User: What is the target, and where does the binder sit on it?

Reply: It is a bacterial DUF4160 domain-containing protein, possibly just one domain of it. The site spans a strand, its flanking loops and a neighbouring helix. Every structure and outcome here is computed, so the verdicts reflect predicted interfaces and not measured affinities.

User: The target sequence is: MPVVFEKDGYKFFFYSNDHRPVHVHVRHGDGEAVFDVEDGVELRESQSMKVNELSRAQRLAREHRQLIVEKWYEHLG

The starting binder, a nanobody numbered sequentially along its chain, is: EVQLVESGGGLVQAGGSLRLSCVASGISISRDTLAWYRQPPGNERDWVATIIRERTEYADSVKGRFTVSRDNAKNTLYLQMNSLEPEDTATYYCWDLTYDIWGQGTLVTVSS

Predicted structure:
């Protein structure tokens, strides 16, 4: 699974067969989330993440949105 | 044009209540992560509350007194503020984290 970046214990990555819309997976501890990043940064789904973990993950995805989108097209486009 | 517009601020006595509104236009906020922040006079902007999907979290200083909610039919975020104290005096801003959009703020003044 290609890692896009990692910060503050949050690991952002893609799966090999991911489809549009452009999105990124994140893990933190036992928790997981998926953010759609094609138009803004929107929580698609989550499991085992508290609200403060989700908010921090979403802020990190927001801050690195351009990198995520660029890596998406480099890897999966 | 995408905008967030706060309203409902004003002068209120300590112990009173206010409900703030943040009306979105140009986007639907129904699936967005939204937050309230406040900036007391002469201080930095402080986090108040966040709503993500149907889940909410509050700063310790407002827990039990403030409630954030969302009305998707009206495309509006609310902040119900009860048991107001003079230290709640601030300009209150709504923030759409999904699109990184801030409102212009609404002033709340709590008198003793």
């Amino acid at each position: 699974m290609p890692v896009v970046f990692e910060k503050d214990g949050y690991k952002f990555f893609f799966y090999s067969n991911d489809h549009r819309p452009v999105h990124v997976h994140v893990r933190h501890g036992d928790g997981e989330a998926v953010f759609d990043v094609e138009d803004g940064v929107e929580l698609r789904e989550s499991q085992s993440m508290k609200v403060n973990e989700l908010s921090r993950a979403q802020r990190l995805a927001r801050e690195h949105r351009q990198l995520i989108v660029e890596k998406w097209y480099e890897h999966l486009g | 044009e995408v905008q967030l517009v706060e309203s409902g601020g004003g002068l209120v006595q300590a112990g009173g209540s206010l409900r703030l509104s943040c009306v979105a236009s140009g986007i639907s906020i129904s699936r967005d992560t939204l937050a309230w922040y406040r900036q007391p006079p002469g201080n930095e902007r402080d986090w108040v509350a966040t709503i993500i999907r149907e889940r909410t979290e509050y700063a310790d200083s407002v827990k039990g007194r403030f409630t954030v909610s969302r009305d998707n039919a009206k495309n509006t975020l609310y902040l119900q503020m009860n048991s107001l104290e003079p230290e709640d005096t601030a300009t209150y801003y709504c923030w759409d984290l999904t699109y990184d959009i801030w409102g212009q703020g609404t002033l709340v003044t709590v008198s003793s």

What does E57D do in the binder's CDR2?

Reply: Computed binding goes up. E57 lies against target V51 and N52 and hydrogen-bonds to the N52 backbone. The shorter aspartate loses that bond but still touches both residues, while binder T50 gains contact with target S55. A compact side chain may let the loop settle better. This design becomes the current lead.

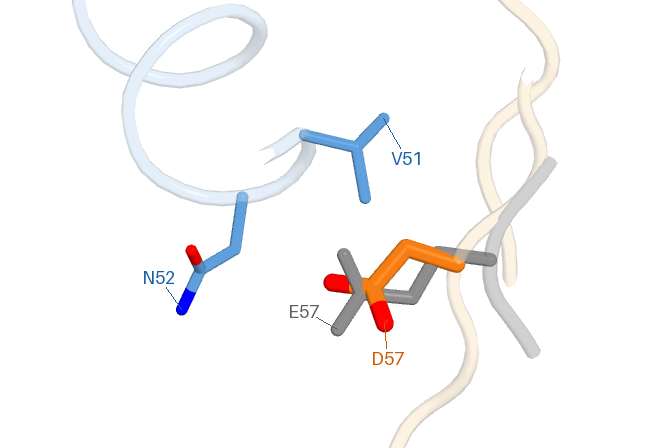
E57D beside target V51 and N52, with the old side chain gray, the new one orange and target residues blue. Only one of the repeated predictions is pictured each time, with dashes for its possible hydrogen bonds; the discussion ignores those that don't recur across predictions.

User: What about L97E in CDR3?

Reply: It brings a large predicted loss. L97 rests against Q58 and R59 on the target helix, and with glutamate the complex cannot be placed reliably. Despite the nearby arginine, this spot probably suits a nonpolar side chain better than a charge.

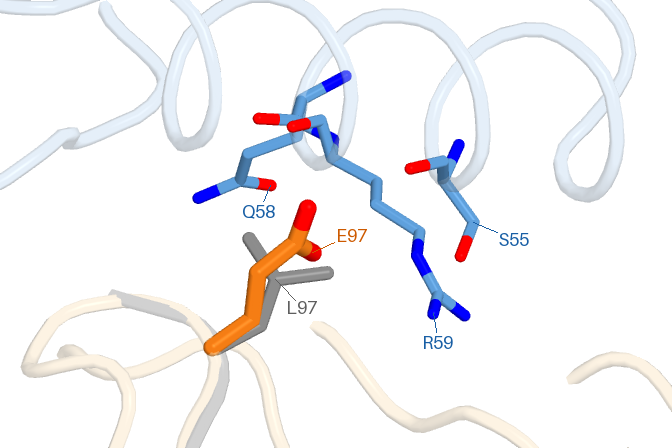
L97E laid onto the earlier design's pose, near target S55, Q58 and R59.

User: And T98S, next door?

Reply: Predicted binding is sharply reduced. T98 pairs backbone to backbone with target V41 and leans on E42. Serine keeps the hydroxyl but lacks the methyl, and no dependable pose emerges, suggesting that some bulk is needed here.

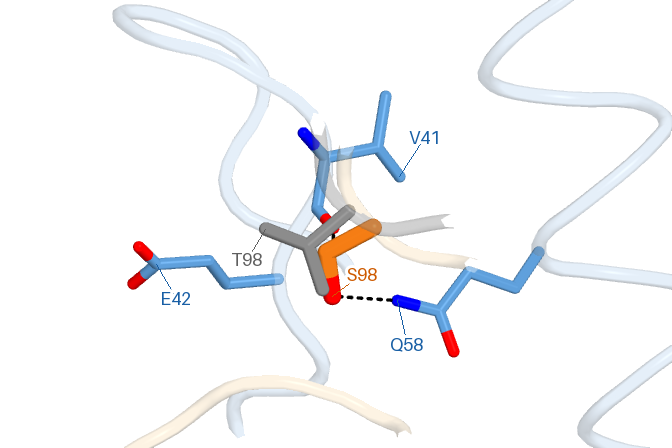
T98S with target V41, E42 and Q58.

User: How does W95E fare in CDR3?

Reply: It gives a predicted gain. Tryptophan lies against target R59, whereas glutamate forms salt bridges with R59 and R62, plausibly a better match for this positive patch. Binder T98 also gains contact with target V41 and a hydrogen bond to Q58, and binder Y99 bonds to target D39, although the T50 contact with S55 goes. The current lead is now E57D/W95E.

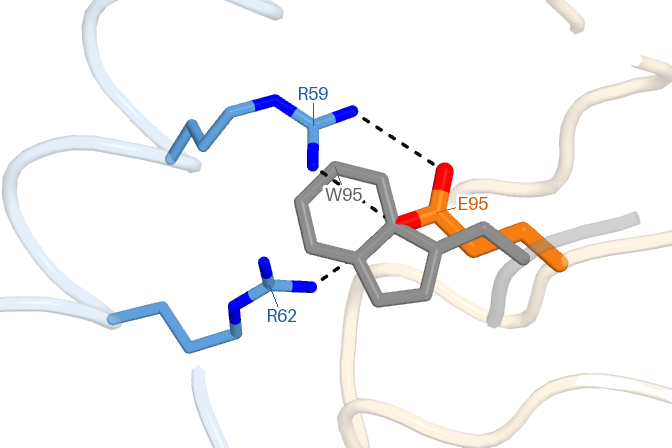
W95E with target R59 and R62.

User: What happens with T98V?

Reply: Computed binding goes down. Valine has threonine's shape, keeps the backbone pairing and touches target G40, V41 and E42, but it cannot hydrogen-bond to Q58. Binder R31 also loses its salt bridge to E42, and binder L97 slips off Q58 and R62. Bulk without a polar group seems insufficient.

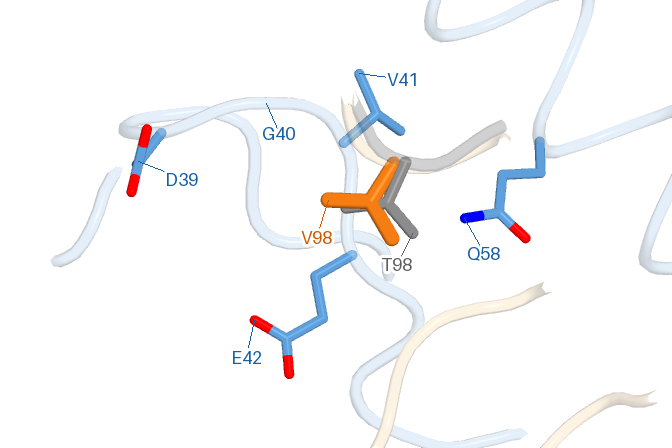
T98V among target D39, G40, V41, E42 and Q58.

User: What does I52Y do in CDR2?

Reply: The result is a large predicted loss. I52 nestles against target L43, V51 and L54, a hydrophobic patch between strand and helix. The tyrosine design has no trustworthy pose, perhaps because the ring is too big for the space.

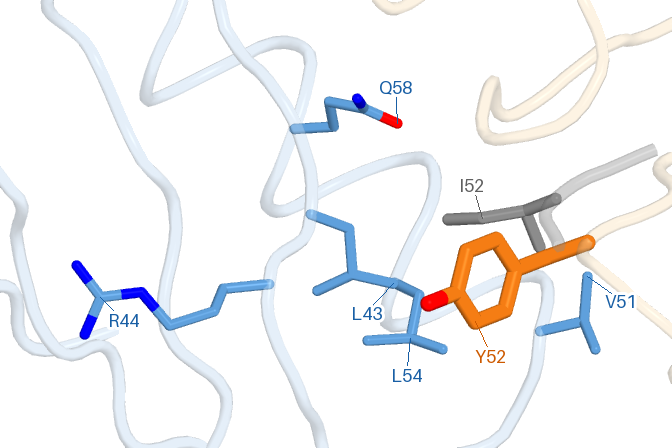
I52Y with target L43, R44, V51, L54 and Q58.

User: And I52D?

Reply: Computed binding drops steeply, again without a reliable pose. Aspartate would put a charge against the nonpolar side chains that isoleucine covers. Together, these substitutions suggest that both size and hydrophobicity matter here.

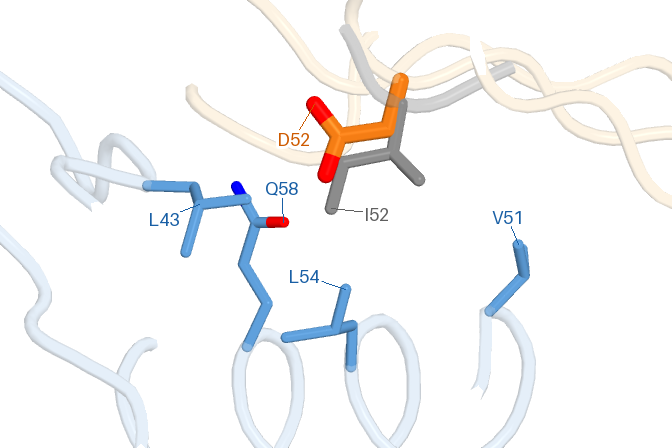
I52D laid onto the earlier design's pose, near target L43, V51, L54 and Q58.

User: How about L97S?

Reply: Predicted binding is reduced. In the current lead, leucine lies across target Q58, R59 and R62, while serine only grazes Q58 and R62. Binder D57 picks up target N52, but the salt bridges from binder R31 to E42 and binder E95 to R59 disappear, as does T98's packing on V41. Leucine's bulk may steady its neighbours.

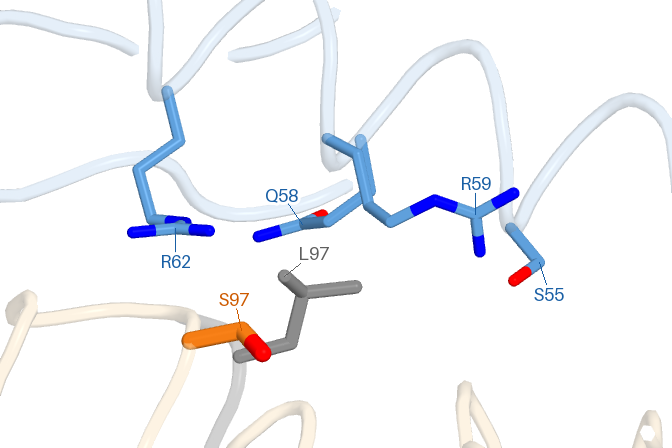
L97S with target S55, Q58, R59 and R62.

User: What does R31K do in CDR1?

Reply: Predicted binding is essentially unchanged. Arginine lies against target E42 and forms a salt bridge with it. Lysine keeps the charge but hardly reaches E42, and the backbone of binder L97 gains a hydrogen bond to target R62. That particular salt bridge looks dispensable, though the current lead retains arginine.

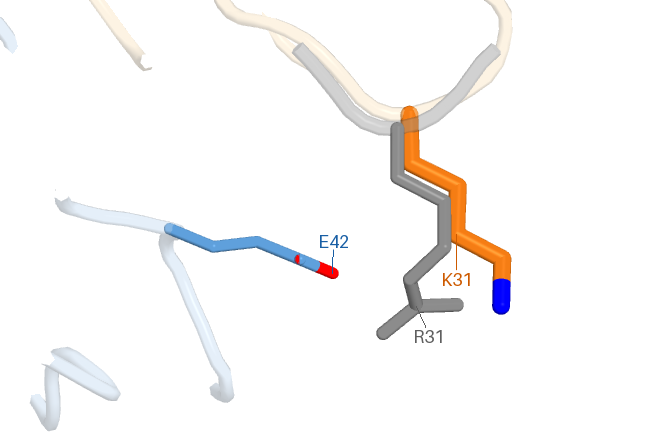
R31K beside target E42.

User: And R53L in CDR2?

Reply: Computed binding stays about level. R53 hydrogen-bonds to the backbone of target L43 and R44, while leucine merely brushes L43. Those bonds may add little, since water can also satisfy exposed backbone. The substitution is not carried forward.

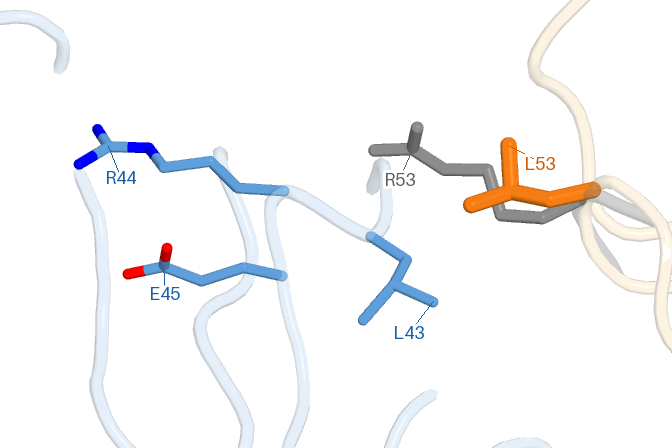
R53L along target L43, R44 and E45.

User: What comes of T98N?

Reply: Predicted binding is improved. Like threonine, asparagine pairs with the backbone of target V41, packs against that residue and hydrogen-bonds to Q58. Its amide adds a further bond to the V41 backbone, which may outweigh its lost contact with E42 and those of binder L97 with Q58 and R62. The current lead becomes E57D/W95E/T98N.

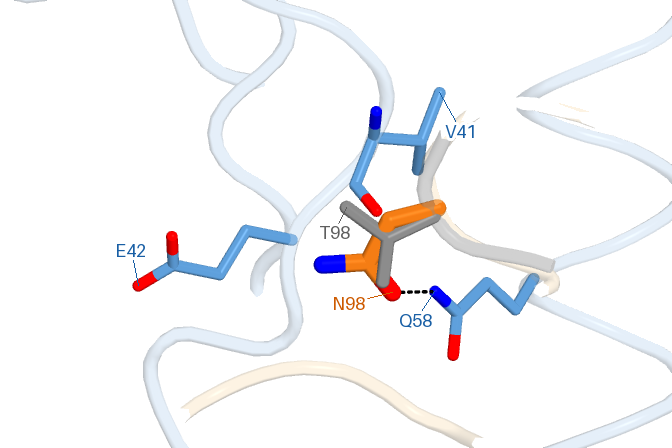
T98N with target V41, E42 and Q58.

User: How does D57M compare?

Reply: It is a predicted loss. Aspartate touches target V51, and methionine reaches both V51 and N52, so the contacts do not explain the drop. Still, aspartate outperforms both of the longer residues tried here.

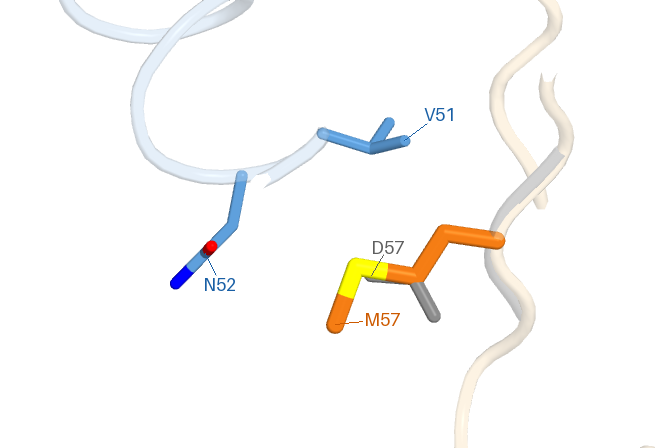
D57M beside target V51 and N52.

User: What about Y99Q in CDR3?

Reply: Computed binding falls. Tyrosine covers target D39 and G40 and hydrogen-bonds to D39, but glutamine finds no lasting contact. Binder N98 also loses its backbone pairing and packing with V41, and binder T33 no longer packs against Q58. The ring probably helps hold CDR3 against the target loop.

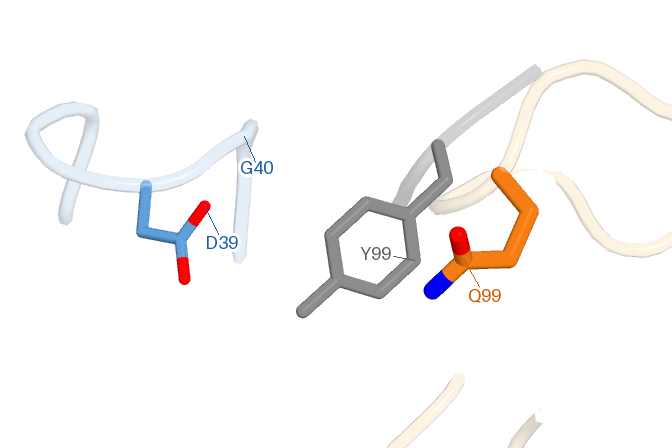
Y99Q with target D39 and G40.

User: And N98S?

Reply: Predicted binding is greatly reduced. Serine preserves the hydrogen bonds to target V41 and Q58 but no longer packs against V41, and binder R31 loses hold of target E42. As with T98S, serine may simply be too small, though the contacts only partly account for so large a drop.

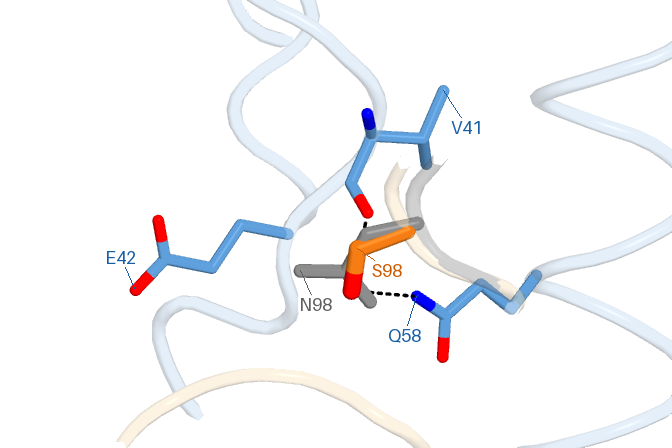
N98S with target V41, E42 and Q58.

User: What does T33Y do in CDR1?

Reply: It produces a large predicted loss. T33 sits against target Q58 and hydrogen-bonds to it. With tyrosine the binder has no convincing placement, possibly because the ring crowds the helix.

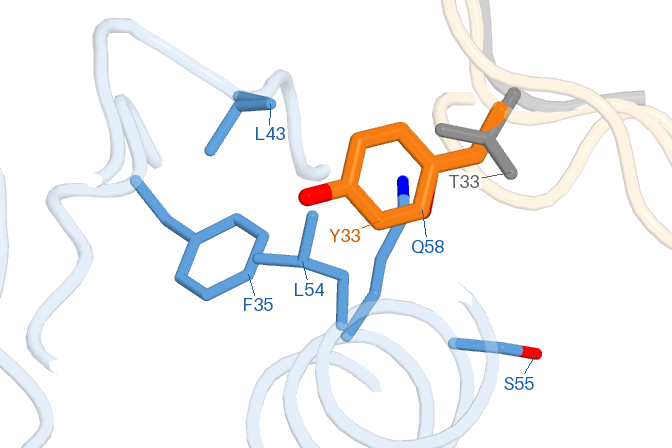
T33Y with target F35, L43, L54, S55 and Q58.

User: And T33E?

Reply: Computed binding goes far down, and the pose is again uncertain. Glutamate could in principle hydrogen-bond to target Q58 as threonine does, but it is longer and charged. Both substitutions point to a tight space.

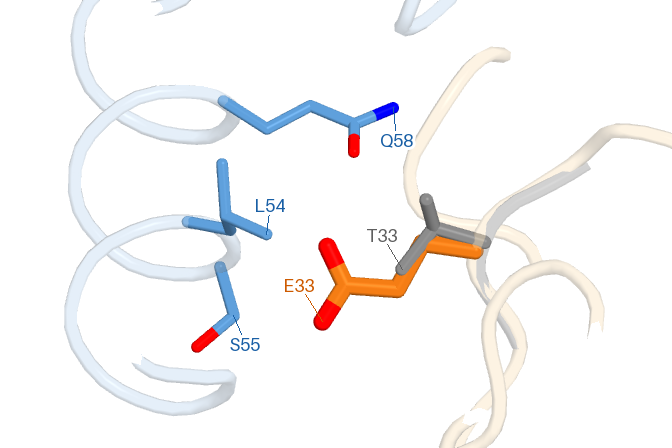
T33E laid onto the earlier design's pose, near target L54, S55 and Q58.

User: How does R31Y fare?

Reply: Predicted binding is reduced. Tyrosine gives up arginine's salt bridge and scarcely meets target E42. Lysine makes equally little contact without a predicted penalty, so a positive charge near E42 may matter more than direct pairing.

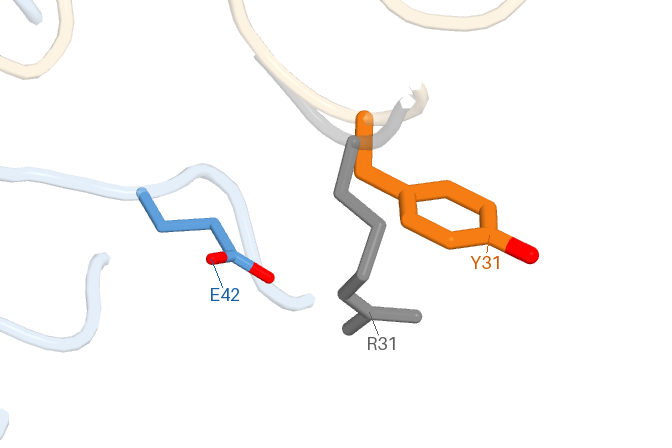
R31Y beside target E42.

User: Which design is best overall?

Reply: E57D/W95E/T98N, with a large predicted gain over the start and a confidently modelled interface. Its sequence is: EVQLVESGGGLVQAGGSLRLSCVASGISISRDTLAWYRQPPGNERDWVATIIRERTDYADSVKGRFTVSRDNAKNTLYLQMNSLEPEDTATYYCEDLNYDIWGQGTLVTVSS

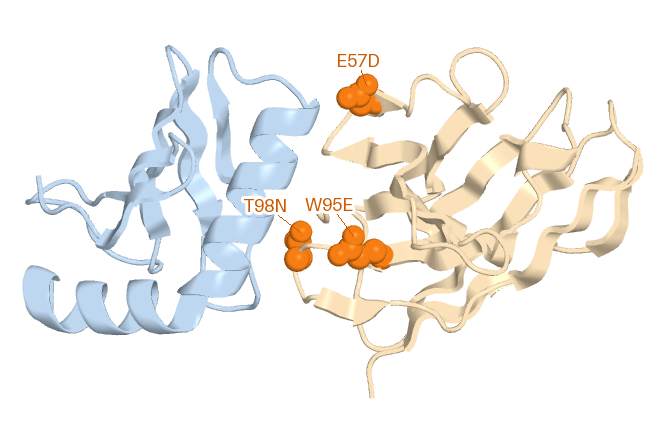
The final complex, with the target pale blue, the binder pale orange and side chains that differ from the start as orange spheres.

User: So what does this target want from a binder?

Reply: The predictions favor a medium-sized hydrophobic residue at binder position 52, against target L43, V51 and L54, and a small polar one at 33, facing Q58. Along the helix, they favor leucine at binder 97 and glutamate at 95, which pairs with target R59. Binder D100 pairs with target R62, though it is never varied.

At the target's loop, they favor asparagine at binder 98, combining packing on V41 with hydrogen bonds to its backbone and to Q58, and tyrosine at 99, over D39 and G40. A short aspartate suits binder 57 and a positive charge suits 31, while 53 tolerates leucine.

They weigh most heavily against aromatic or acidic residues at binder 33 and 52, glutamate at 97 and serine at 98. Smaller predicted costs come with serine at 97, valine at 98, glutamine at 99, methionine at 57 and tyrosine at 31.